# Substitutions in a minibinder against an EB domain-containing protein

The target was an EB domain-containing protein from Cucujiformia.

Target sequence: MDYSILTLTFCLSITVCAQQLGKINDKCRTVQECGNFGYLCARNRTCQCLHPLYVPNKEGEECVGIIDQKCRYDSHCIEGAFCEGQKICKCKDYLYPNEDGLCSSHS

Starting minibinder: NFDRLIERVRELRGENSIRQLAAIIKAMLREAIAELEREGGEENAKAIKRLRQIIAVLTTQGDEFQSPREIIEFVVFQLQ

All structures and binding effects described here were predicted by computation, and none was measured experimentally.

## Helix 3 of the binder

The first step was E64L, and this variant showed far poorer predicted binding than the starting design. The binder's Glu64, at the end of helix 3, had rested against the target's Leu40 and formed a hydrogen bond to the backbone of Arg43. With leucine, the binder could not be placed reliably on the target. Leucine might seem a natural partner for Leu40, but the result suggested that this site needed a polar side chain.

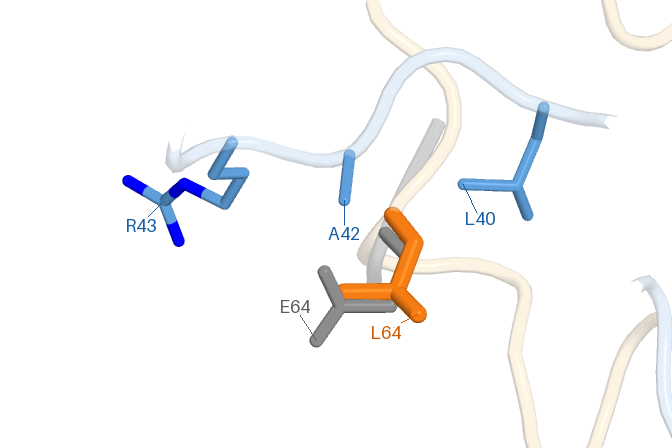
E64L beside the target's Leu40, Ala42 and Arg43, with the old side chain in gray, the new one in orange and target residues in blue. Here and below, any dashes link polar atoms that lie close in one sampled model; a bond that most other predictions lack is treated as absent in the text.

After R50N, Q53Y, V57Y and T60I, introduced together, the predicted affinity was much lower. The binder's Arg50 had hydrogen-bonded to the backbone of the target's Asp68, Gln53 had engaged Leu53 and Gln69, Val57 had leaned on Leu53, and Thr60 had only grazed His51 and Pro52. The variant had no dependable bound arrangement. Two tyrosines a helical turn apart may have crowded the target's Leu53, although no single substitution could be blamed.

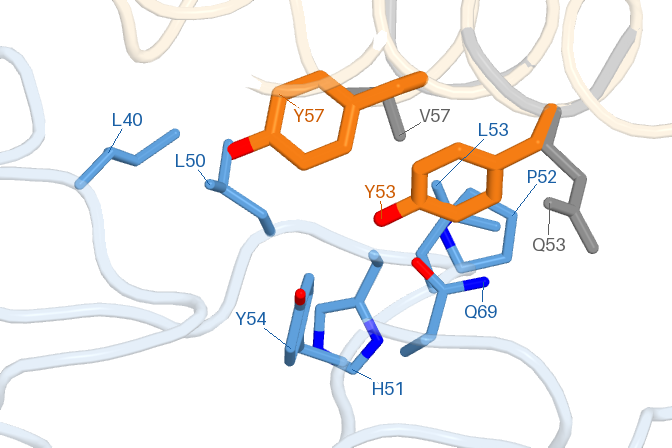
Q53Y and V57Y laid onto the earlier design's pose, near the target's Leu50, His51, Pro52, Leu53 and Gln69.

In terms of predicted binding, V57R made the binder far inferior to the running best, still the starting design. Val57 had offered a compact nonpolar surface to the target's Leu53, and with arginine the placement of the binder became uncertain. A long, charged side chain was probably difficult to accommodate against this hydrophobic patch.

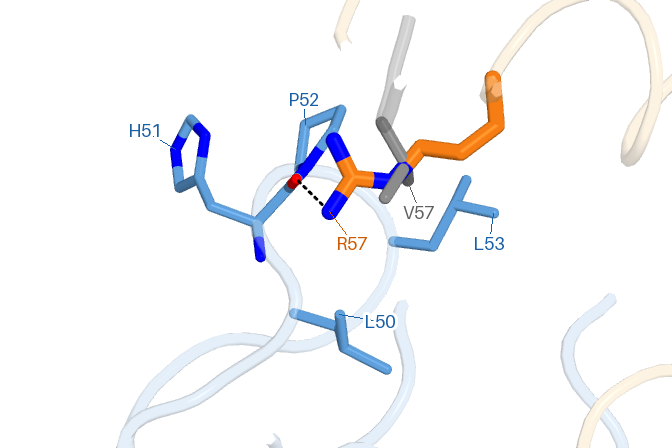
V57R beside the target's Leu50, His51, Pro52 and Leu53.

## The loop after helix 3 and its neighbours

The S67H variant showed better predicted binding and became the running best. Neither serine nor histidine made a persistent contact with the target from this loop position. Elsewhere, the binder's Val57 gained contact with the target's Leu50, and the backbone of Gln80 formed a hydrogen bond with the target's Lys70. The benefit may have come from a shift in how the binder sat, but the contacts offered no direct explanation.

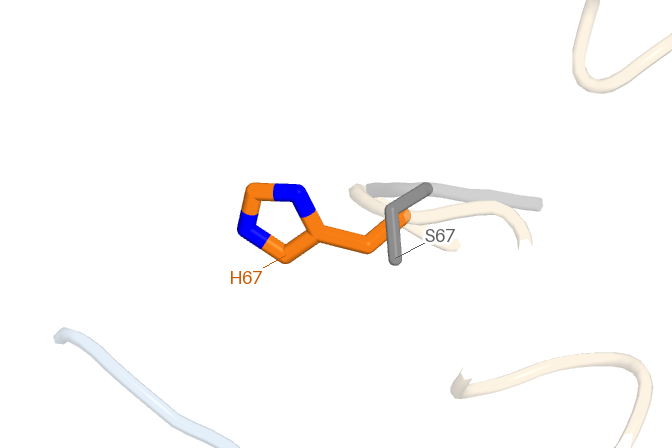
S67H, with no target residue close enough to be drawn.

After Q66L, the predicted affinity was higher again, and the substitution was carried forward. The binder's Gln66 had hydrogen-bonded to the backbones of the target's Cys41 and Ala42 and to Arg45. Leu66 instead lay against Cys41 and Arg45, while its own backbone bonded to that of Cys41. The binder's His67 now reached the backbone of the target's Arg29, although the bonds from Glu64 to the Arg43 backbone and from Gln80 to Lys70 were lost. Leucine presumably seated the loop more snugly along the target's strand, where main-chain pairing could replace side-chain hydrogen bonds.

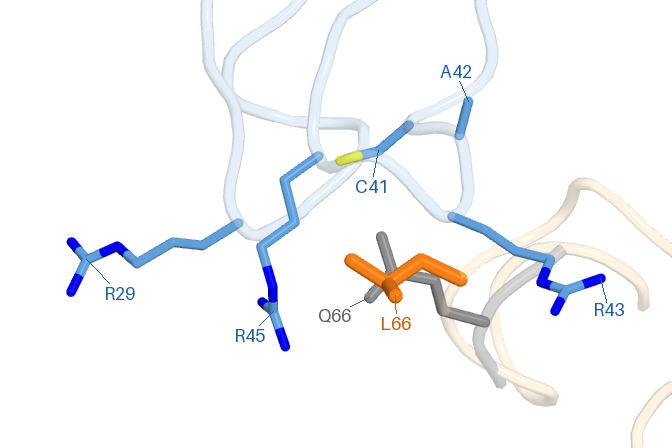
Q66L among the target's Arg29, Cys41, Ala42, Arg43 and Arg45.

The combination of Q61M, E64L, Q78D and Q80E left the binder far inferior to the running best in predicted binding. The binder's Gln61 had hydrogen-bonded to the backbones of the target's Cys49 and His51, and Glu64 had paired with Arg43 through the main chain, whereas Gln78 and Gln80 were peripheral. No reliable complex emerged. Methionine cannot reproduce the bonds of the glutamine amide, but E64L had already been damaging alone, so the cost of Q61M remained unknown.

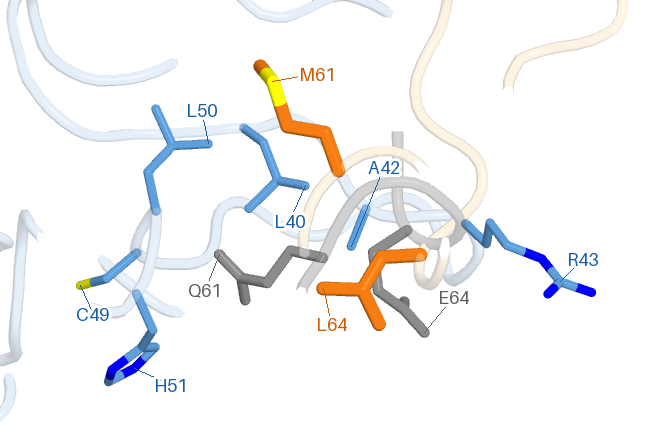
Q61M and E64L laid onto the earlier design's pose, near the target's Leu40, Arg43, Cys49, Leu50 and His51.

The variant carrying D63N, L66V, F74N and Q80K also showed far poorer predicted binding. Val66 only brushed the target's Cys41, lacking the backbone pairing and packing of Leu66, and Asn74 largely gave up the contact that Phe74 had made with the target's Leu50. The binder's Gln61 lost its hydrogen bonds to Cys49 and His51, while Lys80 stayed marginal. Some contacts appeared, including one from the Asn63 backbone to the target's Arg43, but these apparently could not compensate for the smaller side chains at positions 66 and 74.

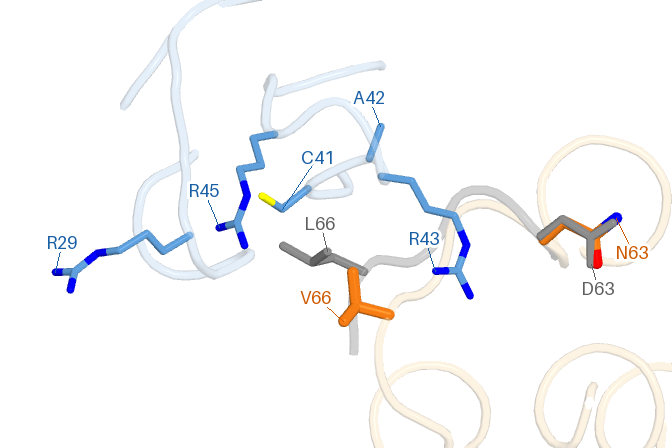
L66V and D63N near the target's Arg29, Cys41, Ala42, Arg43 and Arg45.

## Helix 4 and the end of helix 3

After E70D, the predicted affinity was higher, giving a new running best. The binder's Glu70, in helix 4, had both touched the target's Val31 and hydrogen-bonded to its backbone. Asp70 kept only the packing. The shorter side chain may have fitted more comfortably while preserving the charge, though the contacts alone did not account for the gain.

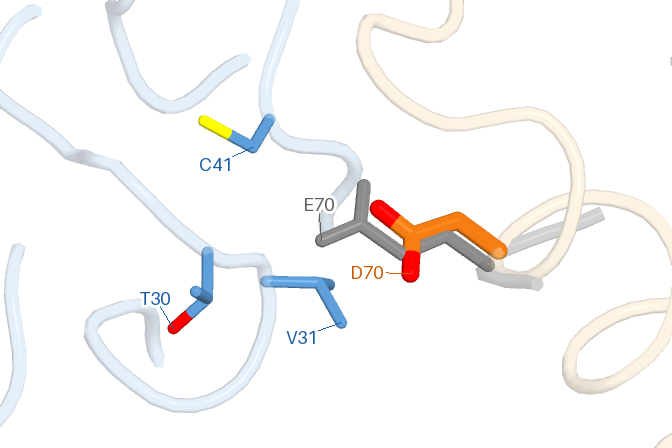
E70D beside the target's Thr30, Val31 and Cys41.

In terms of predicted binding, T60I put the binder about on par with the running best, and it was not retained at this step. The binder's Thr60 had merely skimmed the target's His51 and Pro52, whereas Ile60 settled against Pro52. Isoleucine is a reasonable match for a proline ring, but the added contact brought no clear benefit alone.

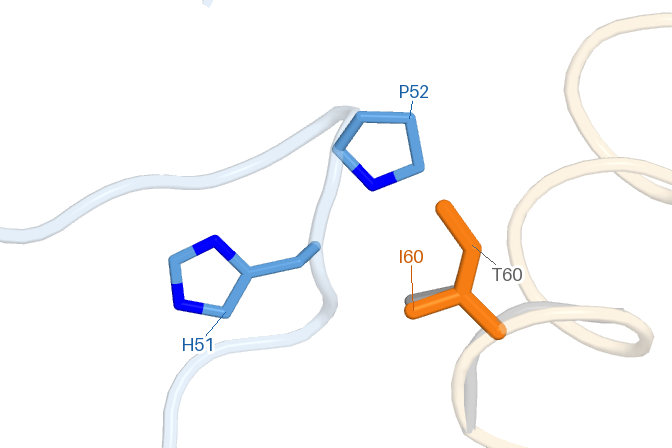
T60I beside the target's His51 and Pro52.

The E64D variant showed essentially unchanged predicted binding, so Glu64 stayed in place. Both residues made the same backbone-to-backbone hydrogen bond with the target's Arg43. Set beside E64L, this suggested that polar or acidic character mattered more here than side-chain length.

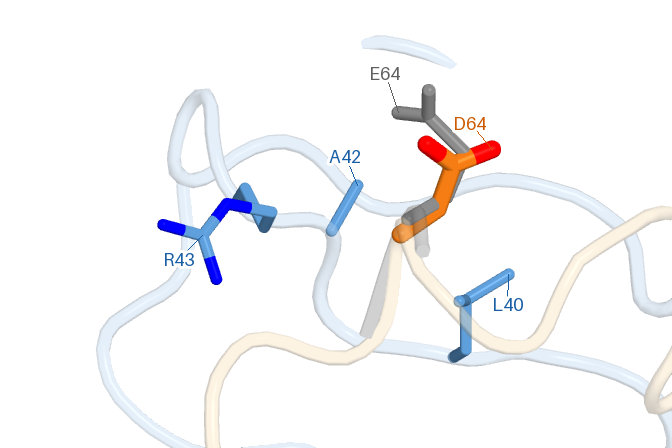
E64D beside the target's Leu40, Ala42 and Arg43.

## The hydrophobic patch around the target's Leu50

After R50V, D63E, F65Y and L66F, the predicted affinity was much lower. Leu66 had paired with the backbone of the target's Cys41 and lain against Cys41 and Arg43, but Phe66 touched only Arg45. Tyr65 kept the contact of Phe65 with the target's Leu50 and lost that with Leu40, and the binder's His67 no longer reached Arg29. Position 50 was disengaged before and after, while small gains came from the Glu63 backbone at Arg43 and Thr60 at His51. The larger residues at 65 and 66 probably displaced the loop, although their effects were not separated.

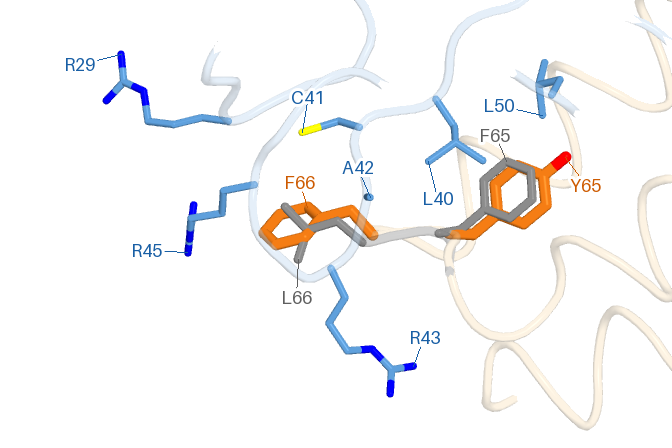
L66F and F65Y near the target's Leu40, Cys41, Arg43, Arg45 and Leu50.

Together, R50Y, V57T, F74M and Q80R made the binder far inferior to the running best in predicted binding. Val57 had bridged the target's Leu50 and Leu53, whereas Thr57 kept Leu50 and hydrogen-bonded to the His51 backbone. Tyr50 picked up Leu53, Met74 still met Leu50, and the Arg80 backbone bonded to the target's Lys70. These contacts did not readily explain so large a decline. A hydroxyl in the nonpolar patch, or the loss of the rigid ring of Phe74, may have contributed.

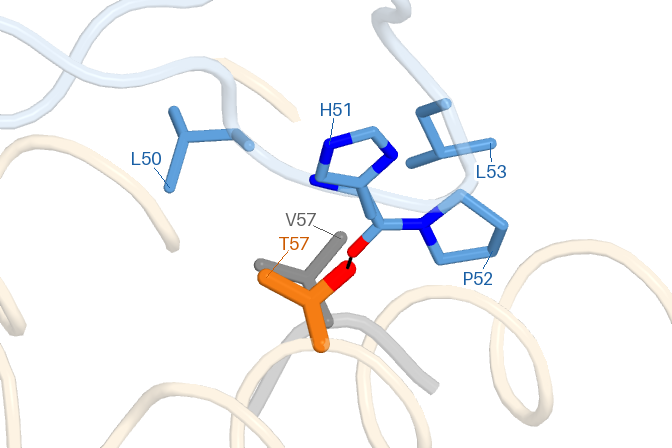
V57T beside the target's Leu50, His51, Pro52 and Leu53.

## The rim near the target's Gln69 and Lys70

The Q53E variant showed about the same predicted binding as the running best and was set aside. Like the glutamine before it, the binder's Glu53 lay against the target's Leu53, and it also hydrogen-bonded to Gln69. The two side chains have nearly the same shape, and a bond at the rim, in competition with water, may have been worth little.

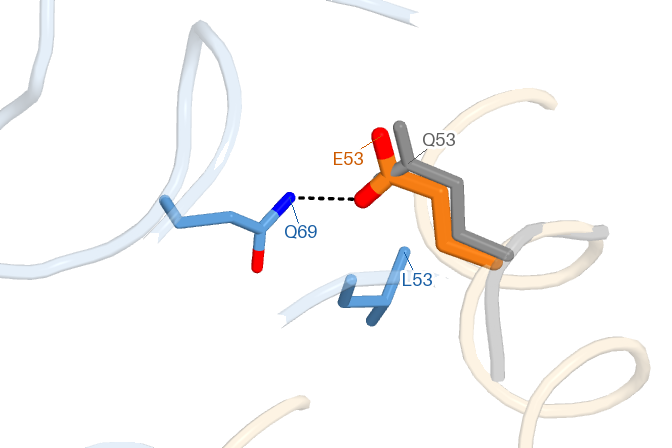
Q53E beside the target's Leu53 and Gln69.

After K49L, D63N, D70L and F77K, the predicted affinity was far lower. The binder's Lys49 and Asp63 had been only loosely associated with the target, but Asp70 had contacted Val31, and Phe77 had rested against the target's Phe37 and Lys70 while bonding to Lys70 through its backbone. The variant could not be positioned with any certainty. Replacing an aromatic ring with a positive charge next to a target lysine was a plausible cause, though it was not tested alone.

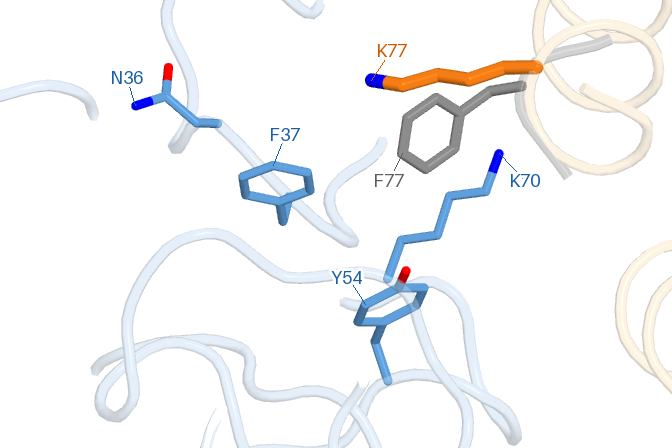
F77K near the target's Asn36, Phe37, Tyr54 and Lys70.

In terms of predicted binding, Q80E left the binder roughly level with the running best and was not kept. The binder's terminal Gln80 had scarcely met the target's Lys70. Glu80 hydrogen-bonded to it, but through the backbone, so the new charge seemed to add little.

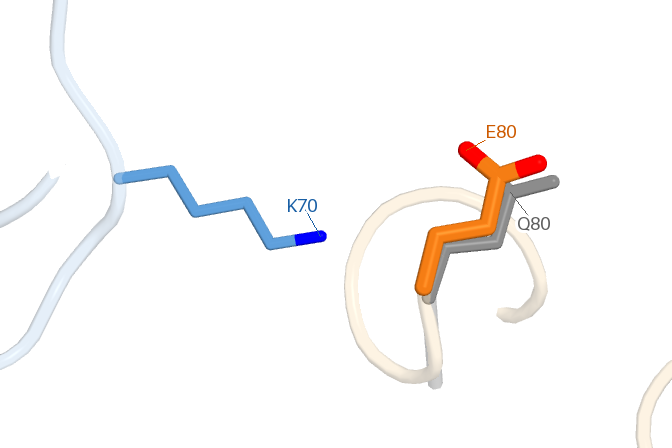
Q80E beside the target's Lys70.

## Helix 3 and the adjoining loop

The variant combining K26L, Q53E, T60I and E64D showed better predicted binding, and all four substitutions were carried forward. Glu53 added the hydrogen bond to the target's Gln69, Ile60 rested on Pro52, and Asp64 contacted Ala42 while keeping the backbone pairing with Arg43. Position 26, in the binder's helix 2, had no lasting contact as either lysine or leucine. Since the three interface substitutions had each been about neutral alone, either small benefits accumulated or Leu26 helped indirectly, perhaps by stabilizing the fold.

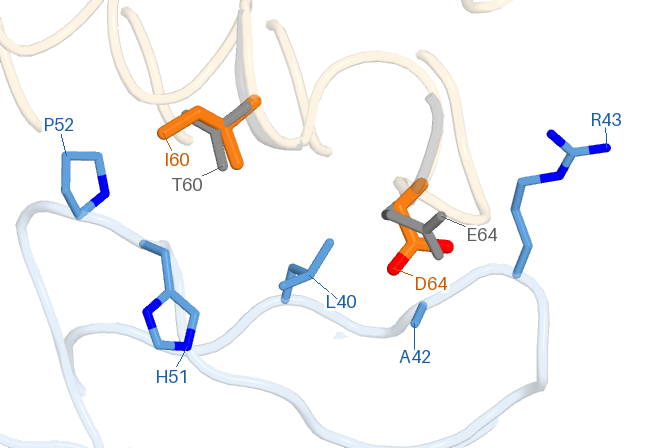
E64D and T60I near the target's Leu40, Ala42, Arg43, His51 and Pro52.

After E53Q, D64L, H67S and E73N, the predicted affinity was much lower. Gln53 lost the bond to the target's Gln69, Ser67 lost that to Arg29, and Asn73 gave up a faint contact with Val31 and Gln32. Leu64 preserved the backbone pairing with the target's Arg43 but left Ala42, and the binder's Leu66 no longer lay against Arg43. The decline agreed with the earlier single substitutions at 64 and 67, though the share of each was unknown.

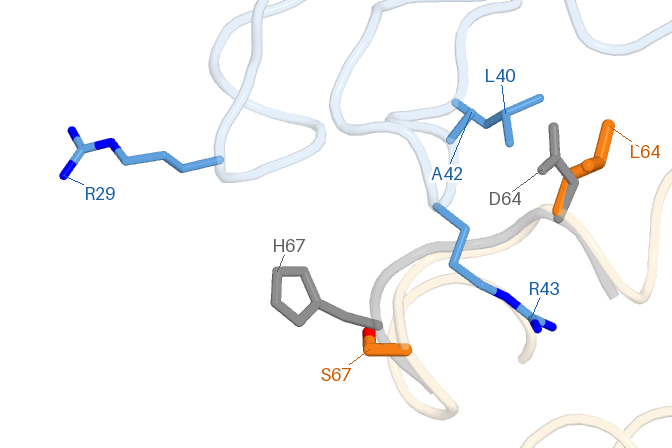
D64L and H67S near the target's Arg29, Leu40, Ala42 and Arg43.

The set D64Y, F65L, D70N and F74Y made the binder far inferior to the running best in predicted binding. It altered the residues facing the target's Ala42 and Arg43 (Asp64), Leu40 and Leu50 (Phe65), Val31 (Asp70) and Leu50 again (Phe74), and no trustworthy bound structure resulted. Removing two acidic groups while reshaping both aromatic contacts with Leu50 was probably more than the interface could absorb.

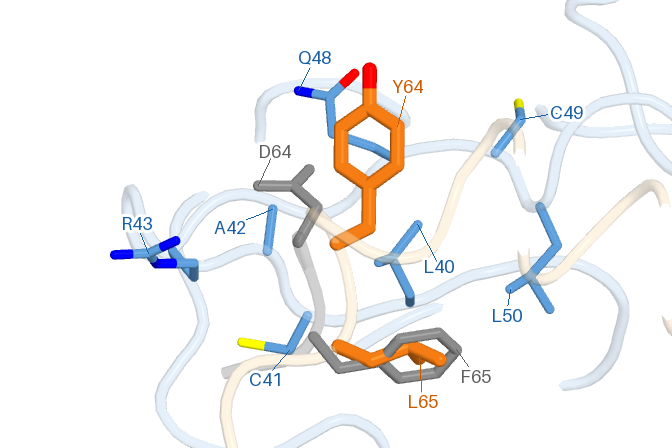
D64Y and F65L laid onto the earlier design's pose, near the target's Leu40, Ala42, Arg43 and Leu50.

## The interface as a whole

The best design carried K26L, Q53E, T60I, E64D, Q66L, S67H and E70D. It was predicted to bind far better than the starting design, with a confidently modelled interface.

Final minibinder: NFDRLIERVRELRGENSIRQLAAIILAMLREAIAELEREGGEENAKAIKRLREIIAVLTIQGDDFLHPRDIIEFVVFQLQ

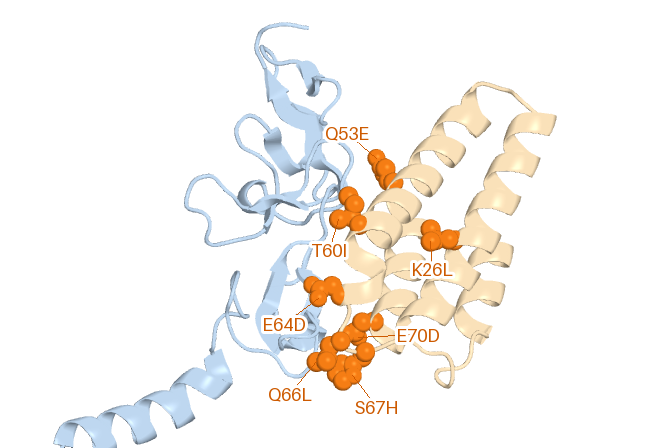
The whole final complex, with the target in pale blue, the binder in pale orange and the side chains that differ from the start as orange spheres.

The predictions favored a nonpolar centre, with the binder's Val57, Phe65 and Phe74 around the target's Leu50 and Phe77 against the target's Phe37 and Lys70. Beside this centre, Gln61 supplied an amide for the backbones of Cys49 and His51. Of these positions only 57 was varied alone, so the case for the others rested on their contacts and on combined substitutions.

Along the target's Cys41 to Arg43 segment, the predictions favored main-chain pairing, supported by an acidic residue at binder position 64 and leucine at 66. Histidine was preferred to serine at 67, near the target's Arg29, and aspartate to glutamate at 70, against Val31. Glu53 and Ile60 were compatible with the edge of the site but accompanied a gain only in combination, and position 80 tolerated either glutamine or glutamate.

The clearest substitutions to avoid were leucine at 64 and arginine at 57. Less certainly, the predictions also disfavored tyrosine or threonine at 57, valine or phenylalanine at 66, and replacement of Gln61 or of the phenylalanines at 65, 74 and 77.